Researcher: How does a binder grip a surface that mixes a stretch of acidic side chains with basic ones and exposed hydrophobic groups? That is the problem posed by this site on a DUF4180 domain-containing protein from Moraxella.

The target sequence is: MAINLSCYTTKEASEILAINTEIANNDILFIENRFLLYNPRFVNDIELEIASEFNFFPKNKFLIALNDKDYSSKIGEISDVFFEKYGDDILILFENETKVEKGKW

The starting design, an 88-residue minibinder, is: MSEEEELKITPEERLERMRFGRRGLRKKRPEFEKAGFDPEQIEDIFDEAMAFFKKQFGKFSPEEFKEKFDELWDEFQDMNPLARKAKQ

Backbone model:
């Protein structure tokens, strides 16, 4: 069962923190710790190479981790929240391998 | 290994080896979860493992890399203090 989403974006860390704090404070899945939302970090060379496979050239990466196994069915819903806020400026990889598509979970 | 040896593989071969490496690491994740590693720690260890594998790409044919994956993983795991802690 996949439990992590790797989220890549070209946004600066300060902008990511603003968006992600708003999401975390307003979505029950984060408020109740069903999923954990990690702070952004600059991508390293390996992460750049991974994202480049999808023609995406991010500046920062953050992790969304499934914390409560009973909520694994909500991975698609949580992904769509980030697609809504980030638009086209996000690449979400399931287990850092498989591209998550908007509206497909 | 030298950067010159790495430059001898085709882009397609490199991509396939990167993908094979990530799939192989995905199979190692349960060991780290059972050892109590945080998801972000596991991601960091796996990034380091991929960097190690990438240095090996020029030493092996595509078939040899696949055959030696578990051996290379064991070598990495023994060298990396955090990854070594997942073994019992």
């Amino acid at each position: 069962m996949a439990i992590n989403l790797s989220c890549y974006t070209t946004k600066e860390a300060s902008e990511i923190l603003a968006i992600n704090t708003e999401i975390a404070n307003n979505d029950i899945l984060f408020i109740e710790n069903r999923f954990l939302l990690y702070n952004p970090r600059f991508v390293n060379d390996i992460e750049l190479e991974i994202a480049s496979e999808f023609n995406f050239f991010p500046k920062n990466k953050f992790l969304i981790a499934l914390n409560d196994k009973d909520y694994s069915s909500k991975i698609g819903e949580i992904s769509d929240v980030f697609f809504e806020k980030y638009g086209d400026d996000i690449l979400i990889l399931f287990e850092n391998e498989t591209k998550v598509e908007k509206g497909k979970w | 290994m030298s950067e010159e040896e790495e430059l001898k593989i085709t882009p397609e071969e490199r991509l396939e080896r990167m993908r094979f490496g990530r799939r192989g690491l995905r199979k190692k994740r349960p060991e780290f979860e059972k050892a109590g590693f945080d998801p972000e720690q596991i991601e960091d260890i796996f990034d380091e493992a991929m960097a190690f594998f990438k240095k090996q790409f020029g030493k092996f044919s595509p078939e040899e890399f696949k055959e030696k994956f578990d051996e290379l993983w064991d070598e990495f795991q023994d060298m990396n203090p955090l990854a070594r802690k997942a073994k019992q």

Modeller: Every structure and outcome here is computed, with no experiment behind it. The binder's first helix meets the target's Glu49, Glu53, Glu95 and Glu97, largely through arginines. Its second helix runs past the target's Tyr38, Arg41, Ile46, Lys61 and Leu63.

Researcher: The first trial puts E33P and E43R into the binder. Is the complex more or less stable?

Modeller: Far less stable, by prediction, with no reliable pose. The binder's Glu43 had a salt bridge to the target's Lys61 and rested against Leu63, so arginine may bring repulsion. Binder Glu33 had no steady target contact, but proline could disturb the first helix.

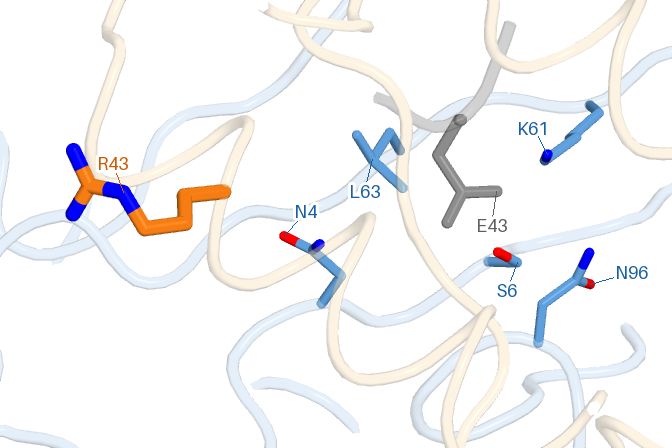
E43R overlaid on the earlier pose near target Lys61 and Leu63, with the old side chain gray, the new one orange and target residues blue. Each close-up shows one of several predicted models, with close polar atoms joined by dashes; only those that persist from model to model count as bonds in the text.

Researcher: Is L15P with E43Q favourable for binding?

Modeller: No, it is predicted to be very unfavourable, and no convincing complex forms. Binder Leu15 lay against the target's Glu53, and proline may bend its helix. Glutamine keeps the size of binder Glu43 but lacks the charge that paired with target Lys61. Either edit could be responsible.

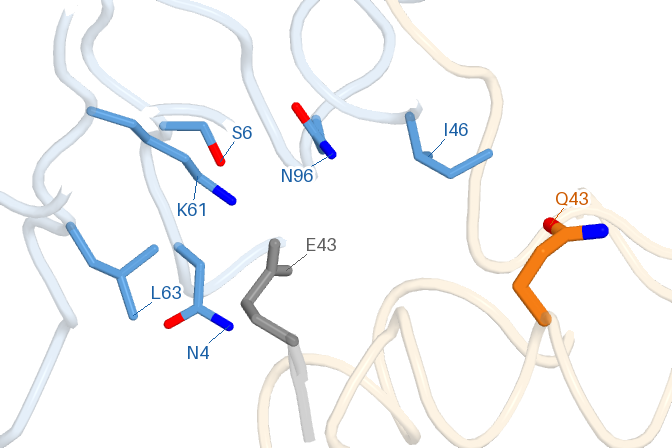
E43Q overlaid on the earlier pose near target Ser6, Lys61 and Leu63.

Researcher: How would you classify D38I with E43W?

Modeller: Strongly detrimental to predicted affinity, leaving the pose uncertain. Isoleucine cannot make the side-chain hydrogen bond that Asp38, in a binder loop, offered the target's Tyr38. Tryptophan puts a bulky, neutral ring where an acid met target Lys61.

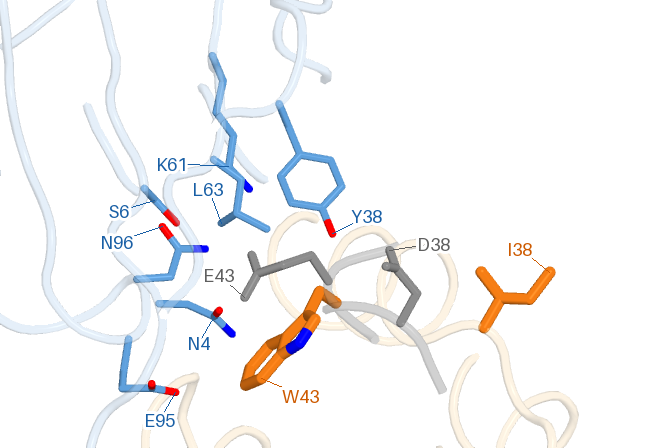
E43W and D38I overlaid on the earlier pose near target Tyr38, Lys61 and Leu63.

Researcher: Is E43R alone worse than the current lead?

Modeller: Yes, its predicted binding is far worse, with no dependable pose. This edit is therefore sufficient to do the damage, probably because it turns an attraction to the target's Lys61 into a repulsion.

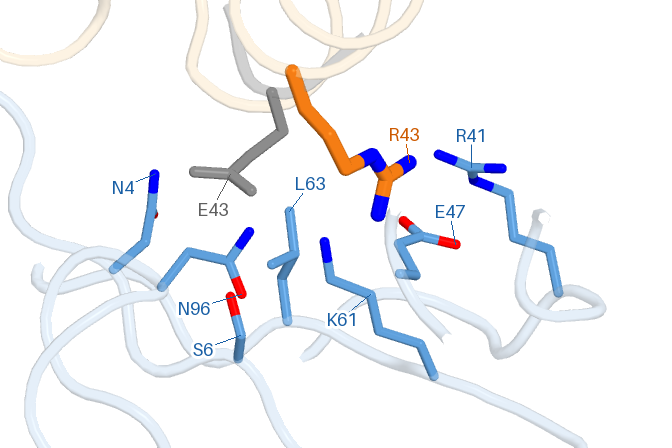
E43R with target Arg41, Glu47, Lys61 and Leu63.

Researcher: Does R14Y with E40K make a tighter or looser binder?

Modeller: Much looser, by prediction, and it finds no clear placement. Binder Arg14 paired with target Glu49, while binder Glu40 paired with target Arg41 and touched Tyr38. Neither replacement can keep its salt bridge, and lysine would face another positive charge.

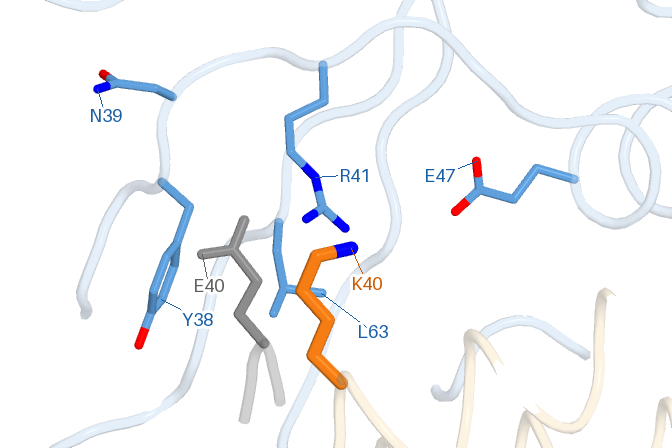
E40K overlaid on the earlier pose near target Tyr38 and Arg41.

Researcher: Would it bind better or worse after E43L and D47P?

Modeller: Far worse is the prediction, with the docking unresolved. Leucine might suit the target's Leu63 but cannot pair with Lys61. Binder Asp47 hydrogen-bonded to target Asn44, and proline would remove that bond and may kink the second helix.

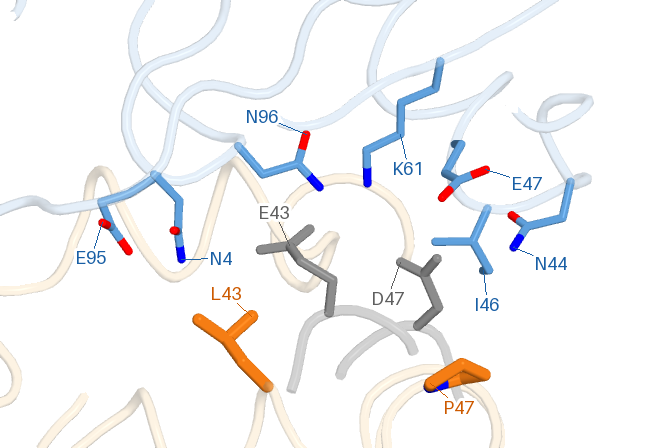
E43L and D47P overlaid on the earlier pose near target Asn44, Glu47 and Lys61.

Researcher: What do D38E and P39E together do to the stability of the complex?

Modeller: They are expected to lower it greatly, and no trustworthy pose emerges. Binder Asp38 bonded to target Tyr38, and Pro39, at the start of the binder's second helix, sat against target Ala65. A charged side chain may be poorly suited to that small hydrophobic contact.

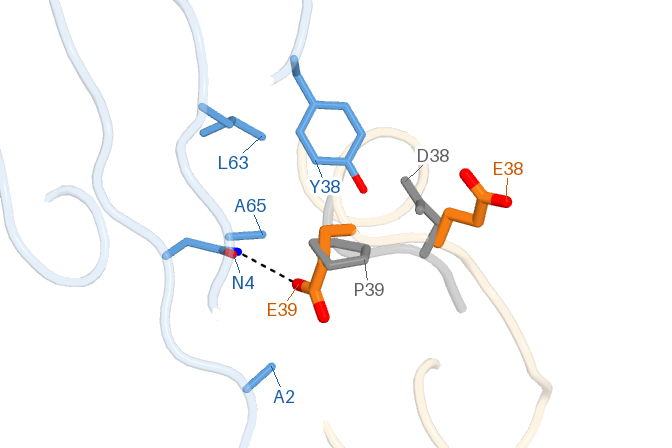
P39E and D38E with target Tyr38, Leu63 and Ala65.

Researcher: Is D44S with D47E a favourable change?

Modeller: No, it is predicted to be unfavourable. Binder Ser44 loses the salt bridge that aspartate made with target Arg41. The binder's longer Glu47 gives up target Asn44 and reaches Ile46, Lys61 and Asn96, while staying near the target's own Glu47. Binder Glu43 gains bonds to target Ser6 and Asn96, but the first helix loses contacts with target Glu49, Ile50 and Glu53. The gains apparently fail to cover the losses.

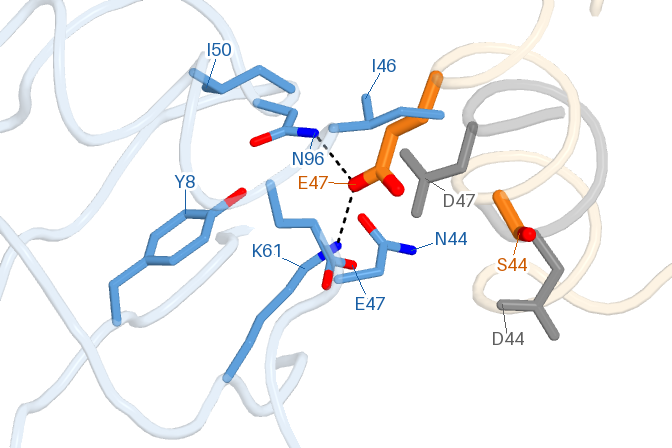
D47E and D44S with target Asn44, Ile46, Glu47, Lys61 and Asn96.

Researcher: Is D38E alone enhancing, neutral or detrimental?

Modeller: Neutral for predicted affinity, so the current lead stays. The hydrogen bond to target Tyr38 fades to a glancing touch, and binder Glu40 stops packing against target Arg41. Perhaps in compensation, the binder's Arg22, Arg23 and Pro39 gain contacts with the target's Asn96, Glu97 and Tyr38, respectively. This points to P39E as the likelier problem in the earlier pair.

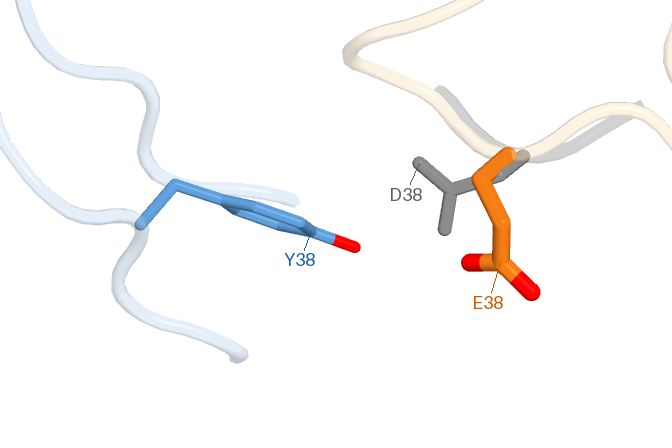
D38E beside target Tyr38.

Researcher: Does A51F bind worse than the current lead?

Modeller: Yes, it is modelled as worse. Ala51, in the binder's second helix, fitted against target Ile46, whereas phenylalanine only grazes it. The ring is probably too large to settle there.

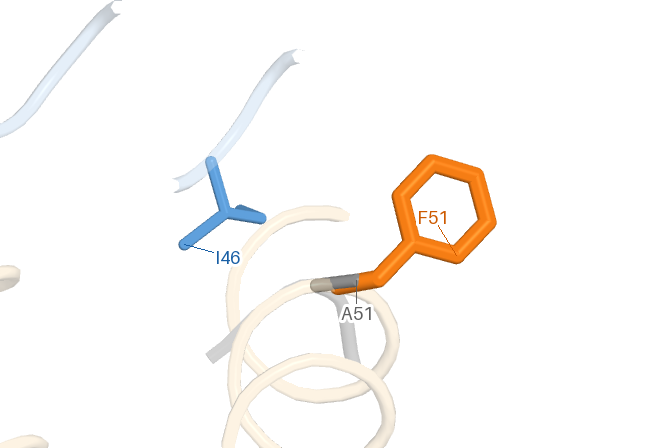
A51F beside target Ile46.

Researcher: Tighter or looser with P39M?

Modeller: Much looser, by prediction, with no credible pose. Methionine is hydrophobic, so that property alone does not replace binder Pro39 against target Ala65. Proline's compact ring, or its shaping of the helix start, may be what matters.

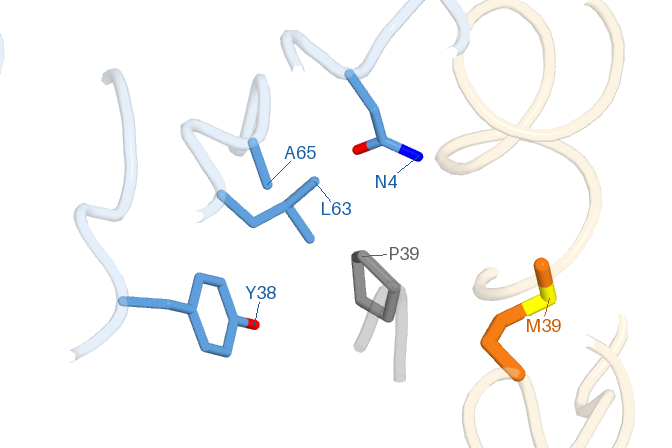
P39M overlaid on the earlier pose near target Tyr38, Leu63 and Ala65.

Researcher: Would it bind better or worse after R29K?

Modeller: Better, the prediction says, and this becomes the current lead. Like arginine, Lys29 in the binder's first helix forms a salt bridge with target Glu95. It also hydrogen-bonds to the backbone of target Ala2, which plausibly explains the gain.

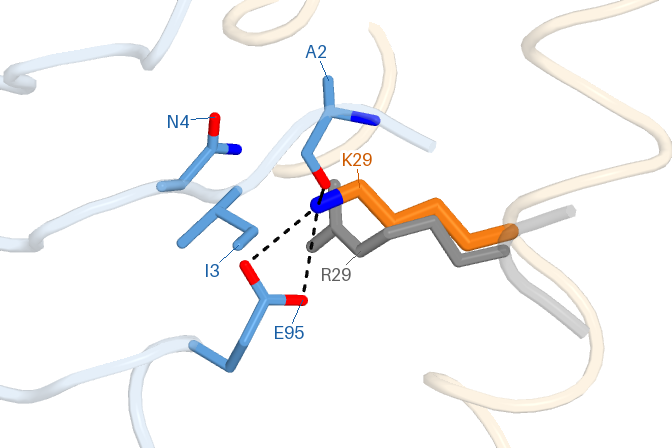
R29K with target Ala2 and Glu95.

Researcher: With K54E added, is the complex more or less stable?

Modeller: It is computed to be far less stable. Lys54, in the binder's second helix, paired with target Glu49. Glutamate packs against target Ile46 but brings a negative charge close to Glu49, and that reversal probably dominates.

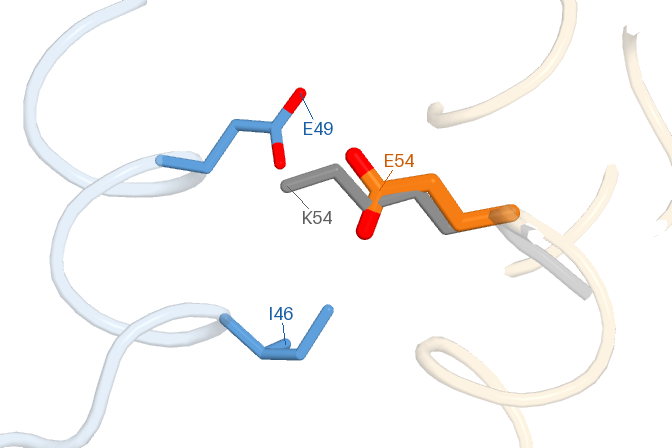
K54E with target Ile46 and Glu49.

Researcher: Is R19I with M50H favourable?

Modeller: No, it is predicted to be highly unfavourable. Binder Arg19 had a salt bridge to target Glu53, whereas isoleucine merely brushes Glu97. Binder His50 still meets target Ile46, though it is more polar than methionine. The binder also loses its Arg14, Leu15 and Asp47 contacts with the target's Glu49, Glu53 and Asn44, while gaining others at Asn4 and Glu97. That suggests a shifted interface, which cannot be pinned on either edit.

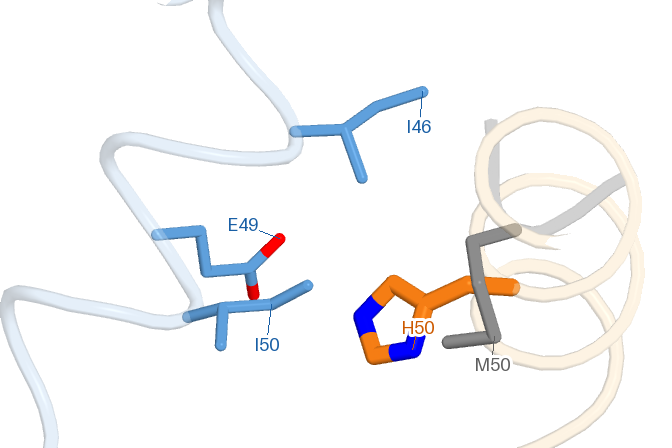
M50H with target Ile46, Glu49 and Ile50.

Researcher: How would you classify E43D with K54R?

Modeller: Enhancing for predicted affinity, and both are carried forward. Binder Asp43 keeps the salt bridge to target Lys61 and the packing on Leu63, although it loses a hydrogen bond that Glu43 made to target Ser6 in the current lead and sits near the target's acidic Glu47. Binder Arg54 keeps target Glu49, adds a salt bridge to Asp45 and lies against Ile46. Its broad charged group is a plausible source of the gain, but neither edit is tested alone.

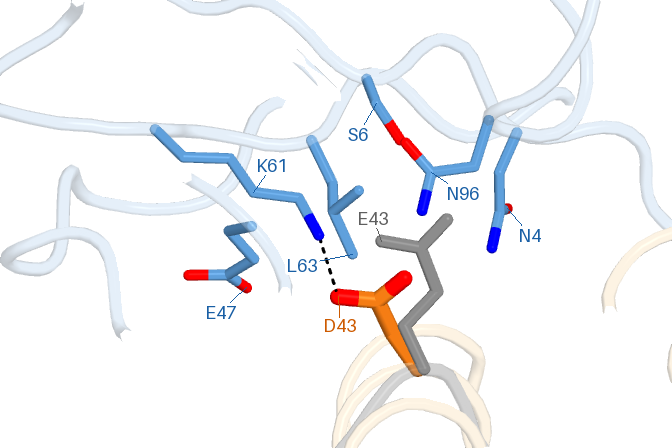
E43D with target Ser6, Glu47, Lys61 and Leu63.

Researcher: Is L15I with M50L worse than the current lead?

Modeller: No, it is predicted to bind better and takes over as the current lead. Binder Ile15 still rests on target Glu53, and binder Leu50 on target Ile46. Binder Arg22 gains packing against target Asn96. The branched side chains may fit more snugly, but the contacts say little about why.

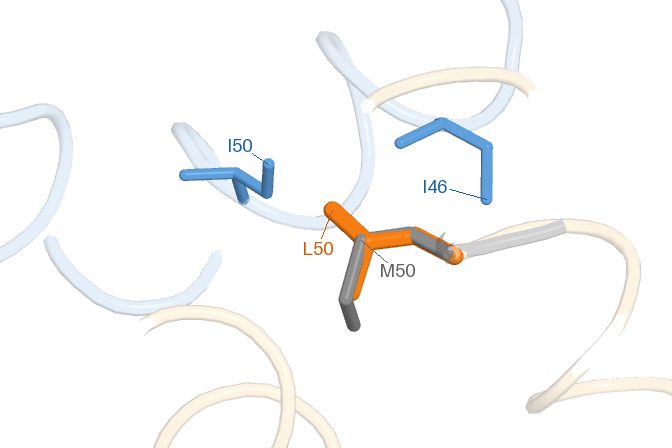
M50L with target Ile46 and Ile50.

Researcher: Tighter or looser with P39L and E40K?

Modeller: Far looser is the prediction, and no settled pose remains. In the current lead, binder Pro39 fits against target Tyr38 and Ala65, while binder Glu40 touches target Tyr38 and Leu63 and pairs with Arg41. Leucine may spoil the fit and lysine may repel Arg41, but their effects cannot be separated.

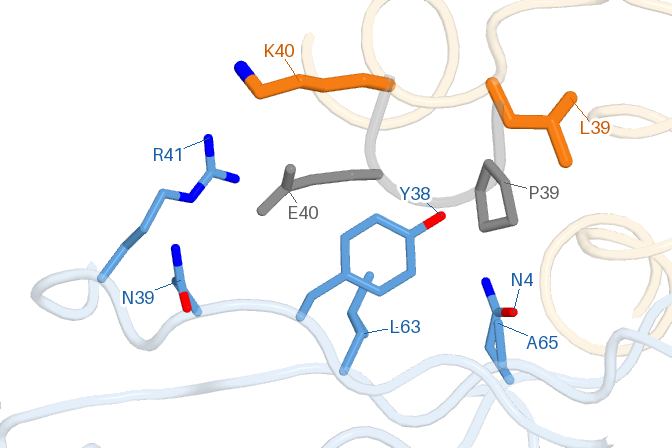
E40K and P39L overlaid on the earlier pose near target Tyr38, Arg41, Leu63 and Ala65.

Researcher: Which design comes out best overall?

Modeller: The one carrying L15I, R29K, E43D, M50L and K54R. It is predicted to bind far better than the start, with a well-defined interface.

Its sequence is: MSEEEELKITPEERIERMRFGRRGLRKKKPEFEKAGFDPEQIDDIFDEALAFFRKQFGKFSPEEFKEKFDELWDEFQDMNPLARKAKQ

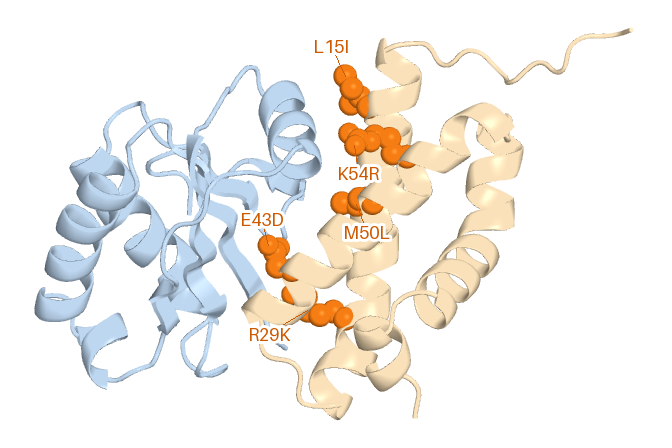
The final complex, with the target pale blue, the binder pale orange and side chains that differ from the start shown as orange spheres.

Researcher: So what does this target want from a binder?

Modeller: The predictions favour charges matched to each patch. The binder's Arg14, Arg19, Arg22 and Arg26 meet the target's Glu49, Glu53, Glu95 and Glu97. Lysine is preferred at binder position 29, reaching target Glu95 and the Ala2 backbone. Position 54 needs a positive charge, with arginine spanning target Asp45 and Glu49 in the best design.

Along the binder's second helix, they favour acids at 40 and 44 for target Arg41 and at 43 for Lys61, with Asp47 bonding to target Asn44. The nonpolar contacts suit modest side chains: the binder's Pro39 against target Tyr38 and Ala65, Ile15 against Glu53, and Leu50 and Ala51 against Ile46.

They argue against reversing the charge at binder positions 43 or 54, replacing Pro39, or putting a large ring at 51. Lysine at 40 and new prolines within the helices also look risky, though those appear only alongside other edits.